Changing a nanobody against a YCII-related protein

The target was a YCII-related domain-containing protein from Actinomycetes, with this sequence: MRYCLLMHYQEGTEVGLTEEDMAPAMAAFQQYADDLSAAGVLIDTEVLESVVATTTVTAHSGTPEIQDGPFADTKEKLGGIFVIEVDNLDEALKWAQRNPANGWGWIEIRPVARTYAADRGWYNP

The starting nanobody, numbered sequentially along its chain, was: ELQLVESGGGLVQAGGSLTVSCAASGRNFRIFAMGWSRQAPGKERELVAGIMGNGGTYYADSVKGRFTISRDNAKNTLYLQMNSLKPEDTAMYYCAAKYPFDLDLEELESYEYWGQGTQVTVSG

This is the structural model for those sequences.
């Protein structure tokens, strides 16, 4: 089964992280990604830029709109994602509990309902 | 540099209560996972309680249900409330801090910053 691990946290400058803190943080995420890869469960991972780099697009009002910044202003931001393939939720929970972002944020575990492949279209992973 | 200073130790009778505090300075306290350890005479230092920046806690079995760890990030202060004290709780109590990126609150060796300790003595 495929799961998204969604990392939610306040951005580093708001919680007092410094440049000296970045190397230990990067090392912890490097080790976590390497462990997932060595276990053969890592599908994809991305760590996002700050929300100030966000562009929002919609046509909900009936016309196309583009705005700078996020749709909503929240304290905790989506900061990144790990996509993993494991047997069940219990296995996904074990990996989520090891995610370094737990130390200052929250990890949402969401099962993937559908995924796309060019030769298959949409399917249940 | 994160600096840690404990206070509030003293002499207390068995069955009594005591709160020890740890004041942090030099760096922003709220990014660190924090812990309390203790060392009794002739024994190895042991971790008794830990707390993540987001509030997750750990307690050693010997103190579970009697001790409560808490933090006040606005005051840069860590607390240990000790209830139902026993003579075997007599020890030097040390405040400790580590980066939150290592999630194992139990591992004493992962704590990088240490205070000088405060003595708790339980009589009777």
């Amino acid at each position: 089964m495929r799961y998204c691990l969604l990392m939610h946290y306040q951005e580093g400058t708001e919680v007092g992280l410094t440049e000296e803190d970045m190397a230990p943080a990067m090392a912890a995420f490097q080790q976590y990604a390497d462990d997932l890869s060595a276990a053969g469960v890592l599908i994809d991972t991305e760590v996002l830029e700050s929300v100030v780099a966000t562009t929002t697009v919609t046509a909900h009002s009936g016309t196309p709109e583009i705005q700078d910044g996020p749709f909503a202003d929240t304290k905790e931001k989506l900061g990144g994602i790990f996509v993993i393939e494991v047997d069940n939720l219990d296995e996904a929970l074990k990996w989520a509990q090891r995610n370094p972002a737990n130390g200052w944020g929250w990890i949402e575990i969401r099962p993937v309902a559908r995924t796309y492949a060019a030769d298959r279209g949409w399917y249940n992973p | 540099e994160l600096q840690l200073v404990e206070s509030g130790g003293g002499l207390v009778q068995a069955g009594g209560s005591l709160t020890v505090s740890c004041a942090a300075s030099g760096r922003n306290f709220r990014i660190f996972a924090m812990g309390w350890s203790r060392q009794a005479p002739g024994k190895e230092r042991e971790l008794v309680a830990g707390i993540m920046g987001n509030g997750g806690t750990y307690y050693a079995d010997s103190v579970k249900g009697r001790f409560t760890i808490s933090r006040d990030n606005a005051k840069n202060t860590l607390y240990l409330q000790m209830n139902s004290l026993k003579p075997e709780d007599t020890a030097m109590y040390y405040c400790a801090a580590k980066y939150p990126f290592d999630l194992d609150l139990e591992e004493l060796e992962s704590y990088e910053y240490w205070g000088q300790g405060t003595q708790v003595t339980v009589s009777g």

All structures were generated by a model, and the effects on binding were predicted from them rather than measured.

Candidate 1. R30S, in the nanobody's CDR1 loop, gave a better predicted binder and became the baseline. The model had been unable to place the starting design reliably, but now found a pose in which S30 just grazed target V15. Perhaps the long, charged arginine had been hard to accommodate where a small serine fitted.

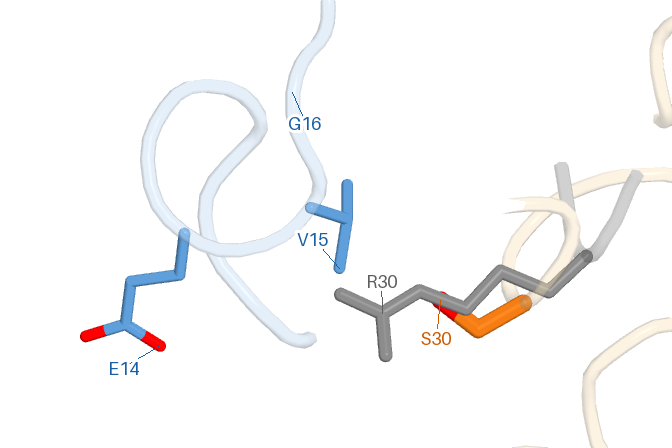
R30S is shown with target E14, V15 and G16, the old side chain in gray, the new one in orange and the target's residues in blue. The close-ups each come from a single predicted structure, whose polar contacts are dashed; the discussion ignores those that don't recur across predictions.

Candidate 2. N54M in CDR2 and Y99R in CDR3 were together predicted to impair binding. In the baseline, N54 hydrogen-bonded to the backbone of target N102 and G105 and lay against W104 and W106, while binder Y99 touched and hydrogen-bonded to target D21. The candidate had no dependable pose. Methionine lacks the amide that made those backbone bonds, a plausible cost, though either change could have been responsible.

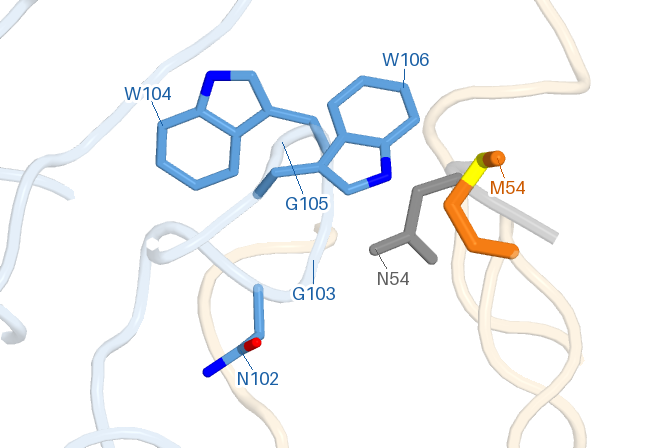
N54M is shown with the target stretch from N102 to W106.

Candidate 3. Pairing I31D in CDR1 with Y99R made a far poorer predicted binder, one the model could not place with confidence. I31 had rested against target V15, L17 and W104, a nonpolar patch that would offer little to a charged aspartate. That mismatch may have mattered, but the tyrosine that bonded to target D21 was gone too.

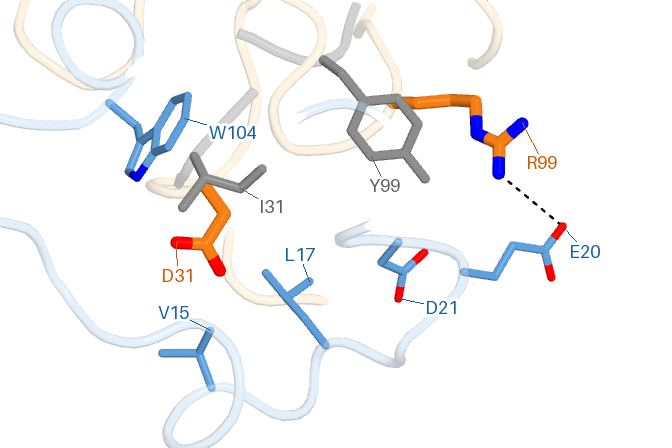
I31D and Y99R are shown with target V15, L17, E20, D21 and W104.

Candidate 4. P100I, in the binder's CDR3, was predicted to improve binding and was carried forward. Proline had touched target G103 and W104, and isoleucine kept only W104. Elsewhere, binder N28 gained hydrogen bonds to the backbone of target V15 and G16, and the backbone of binder N54 bonded to that of target G103. Binder Y99 lost target D21, and binder F101 lost target W104. Removing the rigid proline may have let the loops settle into a better overall fit.

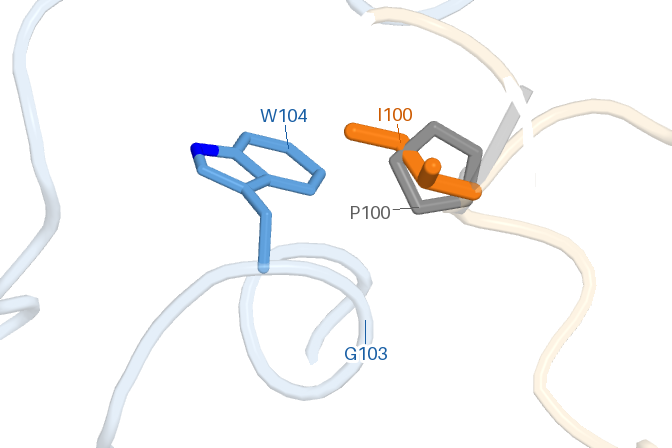
The binder's P100I change is shown beside target G103 and W104.

Candidate 5. D104N in CDR3 left predicted binding about the same, so the baseline stood. Neither the aspartate nor the asparagine made lasting contact with the target, which suggested that this charge mattered little to the interface.

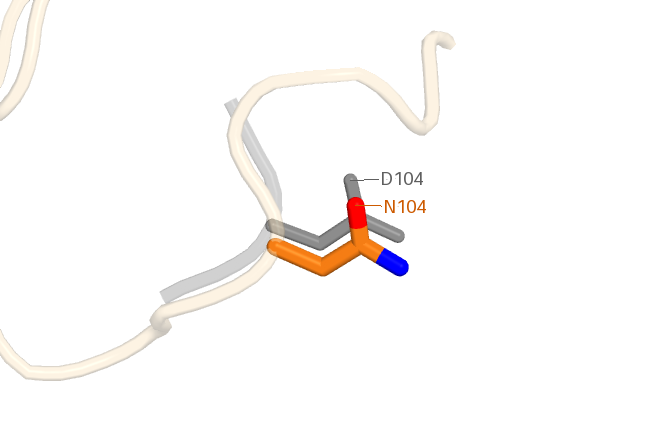
D104N is shown with no target residue near enough to be drawn.

Candidate 6. With N28M in CDR1 and N54F, the nanobody was far less likely to bind, by the model, and no reliable pose emerged. Both asparagines had hydrogen-bonded to the target's backbone, N28 at V15 and G16, and N54 at N102 and G105. Nonpolar side chains could not reproduce those bonds, a likely explanation, although the cost of each change was not separated.

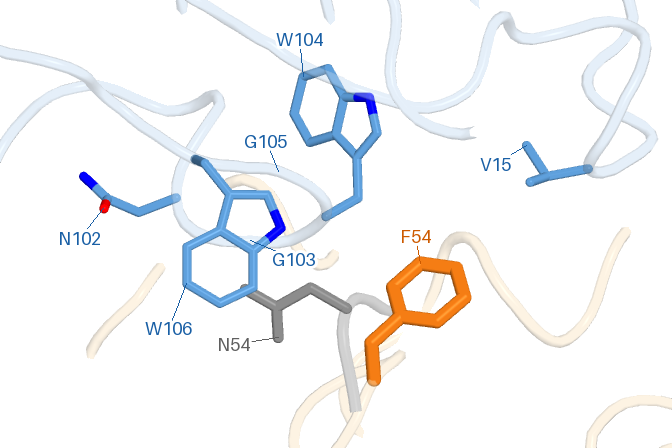
N54F is shown with target V15 and N102 through W106.

Candidate 7. I31Y together with N54D was predicted to impair binding severely. I31 had touched target L17, and N54 had bonded to the backbone around target W104, but the candidate could not be confidently positioned. Aspartate is nearly the shape of asparagine, yet is charged and cannot donate a side-chain hydrogen bond. That difference, the bulk of the tyrosine, or both may have been to blame.

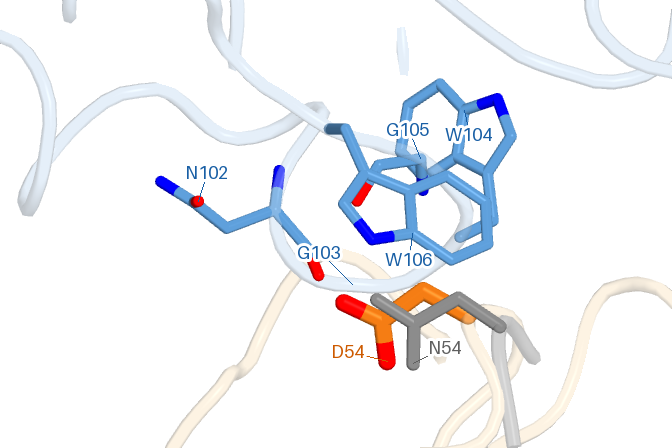
N54D is laid onto the earlier design's pose, with target N102 through W106.

Candidate 8. F101R, in CDR3, produced a far poorer predicted binder. The phenylalanine had nestled against target P24, A25, A28 and P100, and with arginine there was no trustworthy pose. These helical prolines and alanines formed a nonpolar surface, which probably suited an aromatic ring much better than a charged group.

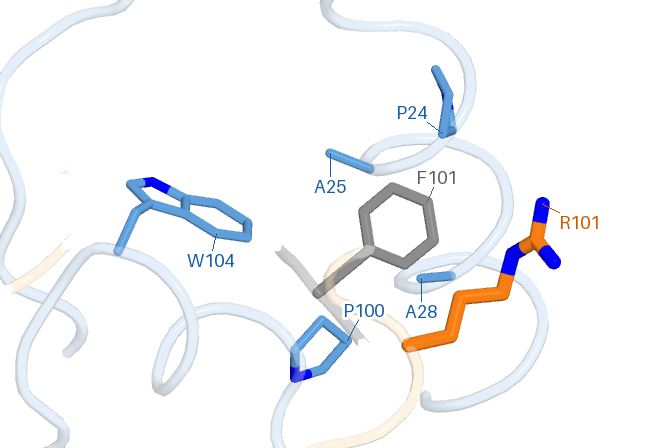
F101R is shown with target P24, A25, A28, P100 and W104.

Candidate 9. By the model, L103T in CDR3 made the nanobody less likely to bind. Leucine and threonine both lay against target N102, so the contacts did not explain the difference. The shorter, more polar threonine may simply have covered that surface less well.

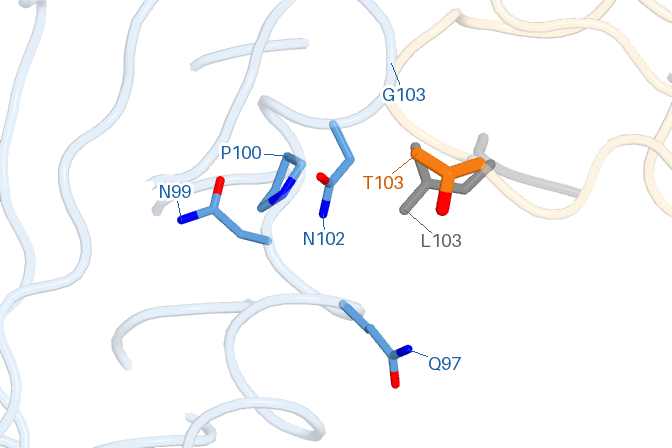
L103T is shown with target Q97, N99, P100, N102 and G103.

Candidate 10. N28Y was predicted to impair binding greatly, and left the model without a convincing pose. Binder N28 had leaned on target L17 while bonding to the backbone of V15 and G16. This time the position was changed alone, and the result suggested that a large ring could not stand in for the compact amide, even with a hydroxyl at its tip.

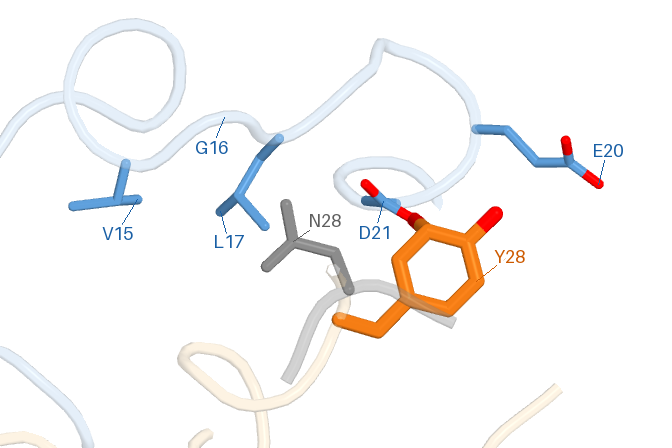
N28Y is shown with target V15, G16, L17, E20 and D21.

Candidate 11. The combination of I100A and F101L was a much poorer predicted binder. I100 had covered target W104, and F101 had met target P24, A25, A28 and P100, whereas the candidate's placement was uncertain. Both replacements were nonpolar but smaller, so hydrophobic character alone seemed insufficient in this part of CDR3.

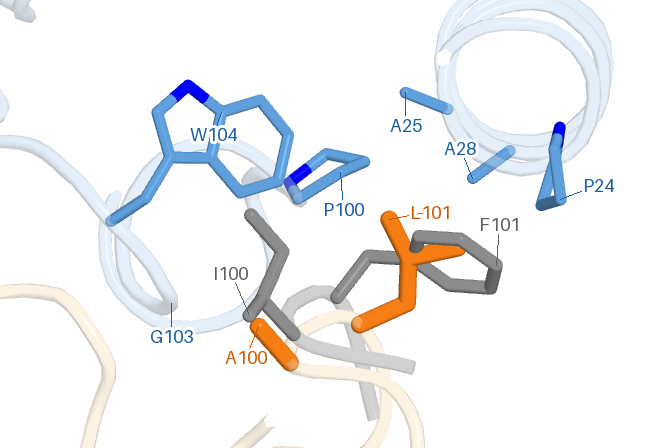
I100A and F101L are shown with target P24, A25, A28, P100, G103 and W104.

Candidate 12. S30A, with M52R in CDR2, made binding more likely, by the model, and both entered the baseline. S30 had by then been touching target V15 and L17, and alanine kept V15. M52 had rested on target G103, whereas arginine only brushed N102 and G103. Binder L103 gained contact with target R98, and binder N54 lost its backbone bond to target G103. These mixed shifts gave no clear reason for the gain, and neither change could be credited alone.

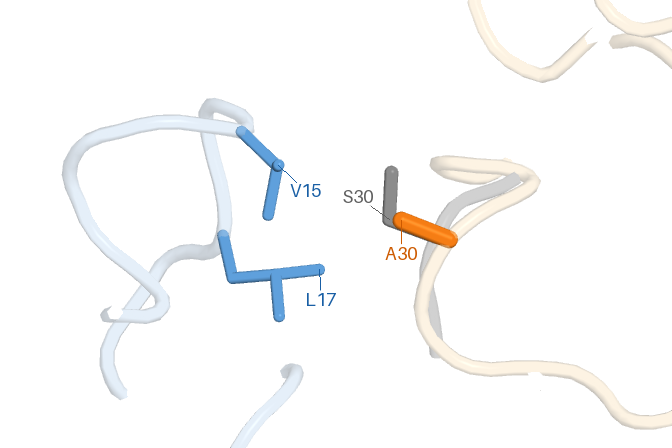
S30A is shown beside target V15 and L17.

Candidate 13. I31F yielded a poorer predicted binder. Isoleucine had touched target L17, and phenylalanine reached D21 and M22 as well. Wider contact evidently did not ensure a better fit, and the flat, bulky ring may have matched this surface less well than the branched chain.

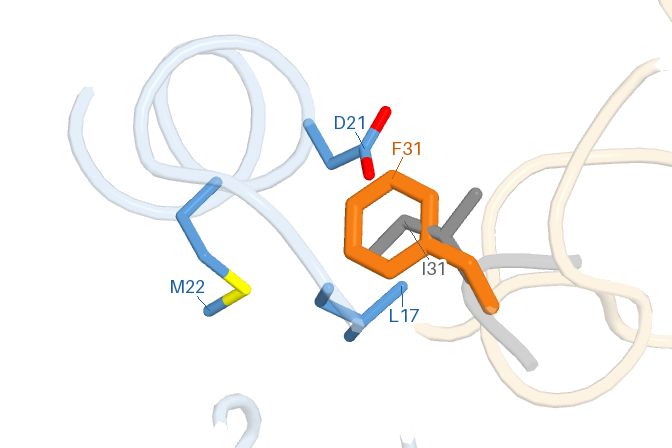
I31F is shown with target L17, D21 and M22.

Candidate 14. F101L, now on its own, was predicted to impair binding sharply. Leucine still met target P24, A25 and A28, but traded target P100 for W104. Binder Y99 also lost target P24, and binder L103 lost target R98. The aromatic ring may therefore have both filled its own site and held its CDR3 neighbours in place.

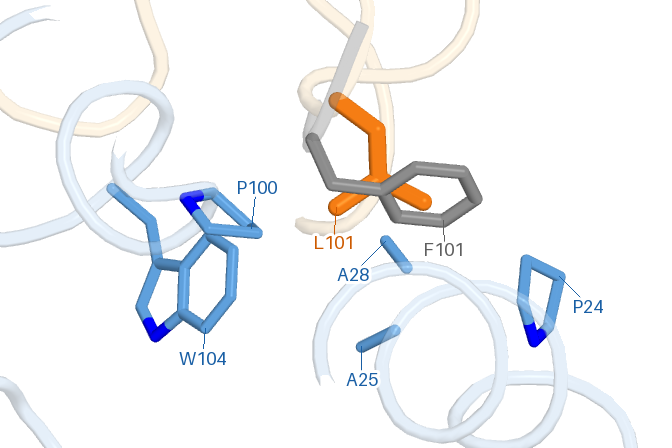
F101L is shown with target P24, A25, A28, P100 and W104.

Candidate 15. F29L in CDR1 and K98L in CDR3 gave a better predicted binder, and both were kept. Neither position touched the target consistently, before or after, but binder N54 regained its backbone bond to target G103. An indirect effect on loop shape was plausible, though which change produced it remained unknown.

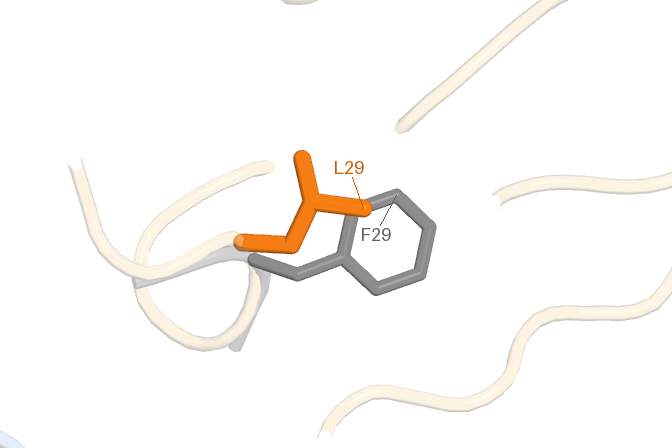
F29L is shown with no target residue close enough to be drawn.

Candidate 16. With I100Q, the nanobody was less likely to bind, by the model. Both side chains lay against target W104, so no lost contact accounted for the result. The tryptophan ring probably favored nonpolar isoleucine over the flexible, polar glutamine.

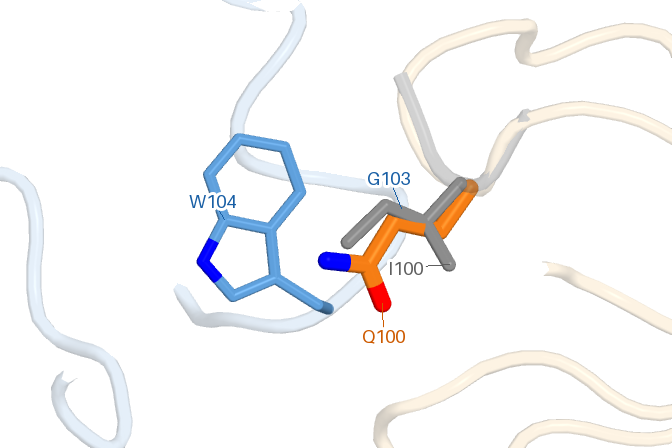
I100Q is shown beside target G103 and W104.

Candidate 17. G53L, in CDR2, made a far poorer predicted binder. The glycine's backbone had hydrogen-bonded to that of target G103, and leucine gave up this bond while touching target W104. Binder R52 settled against target G103, but binder N54 lost its own backbone bond there. Adding a side chain probably disturbed the close approach of the two backbones, and the new contacts did not compensate.

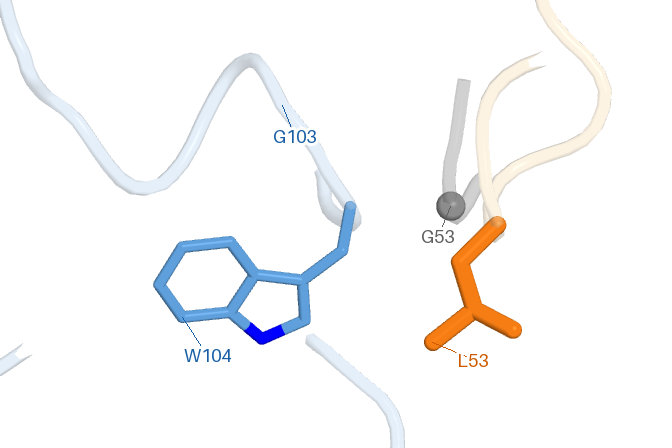
G53L is shown beside target G103 and W104.

The best design overall was candidate 15, which carried F29L, R30A (by way of serine), M52R, K98L and P100I. It was a far better predicted binder than the start, although confidence in its modelled interface was only moderate. Its sequence was: ELQLVESGGGLVQAGGSLTVSCAASGRNLAIFAMGWSRQAPGKERELVAGIRGNGGTYYADSVKGRFTISRDNAKNTLYLQMNSLKPEDTAMYYCAALYIFDLDLEELESYEYWGQGTQVTVSG

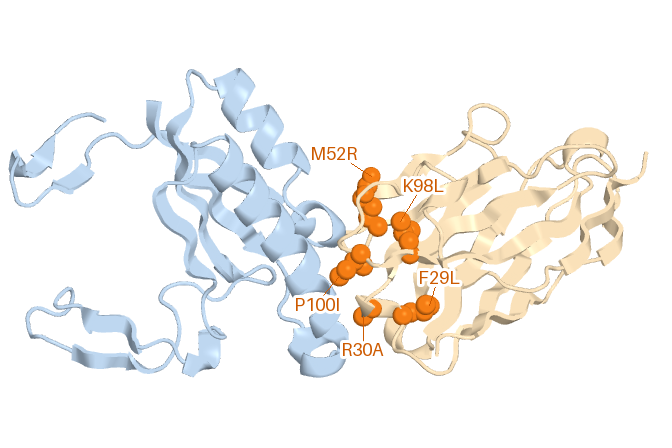
The whole final complex is shown with the target in pale blue, the binder in pale orange and the side chains that differ from the start as orange spheres.

Against this target, the predictions favored a binder that hydrogen-bonded to exposed backbone. That meant asparagine at binder position 28, facing target V15 and G16, and asparagine at 54, bonding to target N102, G103 and G105 while lying against W104 and W106. Next to it, glycine at binder position 53 paired its backbone with target G103.

Around those bonds, they favored nonpolar side chains of suitable size. In CDR1, these were a small residue at 30, against target V15 and L17, and isoleucine at 31, which in the final model reached target L17, D21 and M22. In CDR3, they were isoleucine at 100 on target W104, phenylalanine at 101 on target P24, A25 and A28, and leucine at 103 against target R98, P100 and N102. Binder Y99 also touched target P24, but was never changed alone.

The predictions argued against replacing either asparagine, putting bulk at binder positions 30, 31 or 53, introducing polar or charged groups at 100, 101 or 103, and exchanging the ring of F101 even for leucine.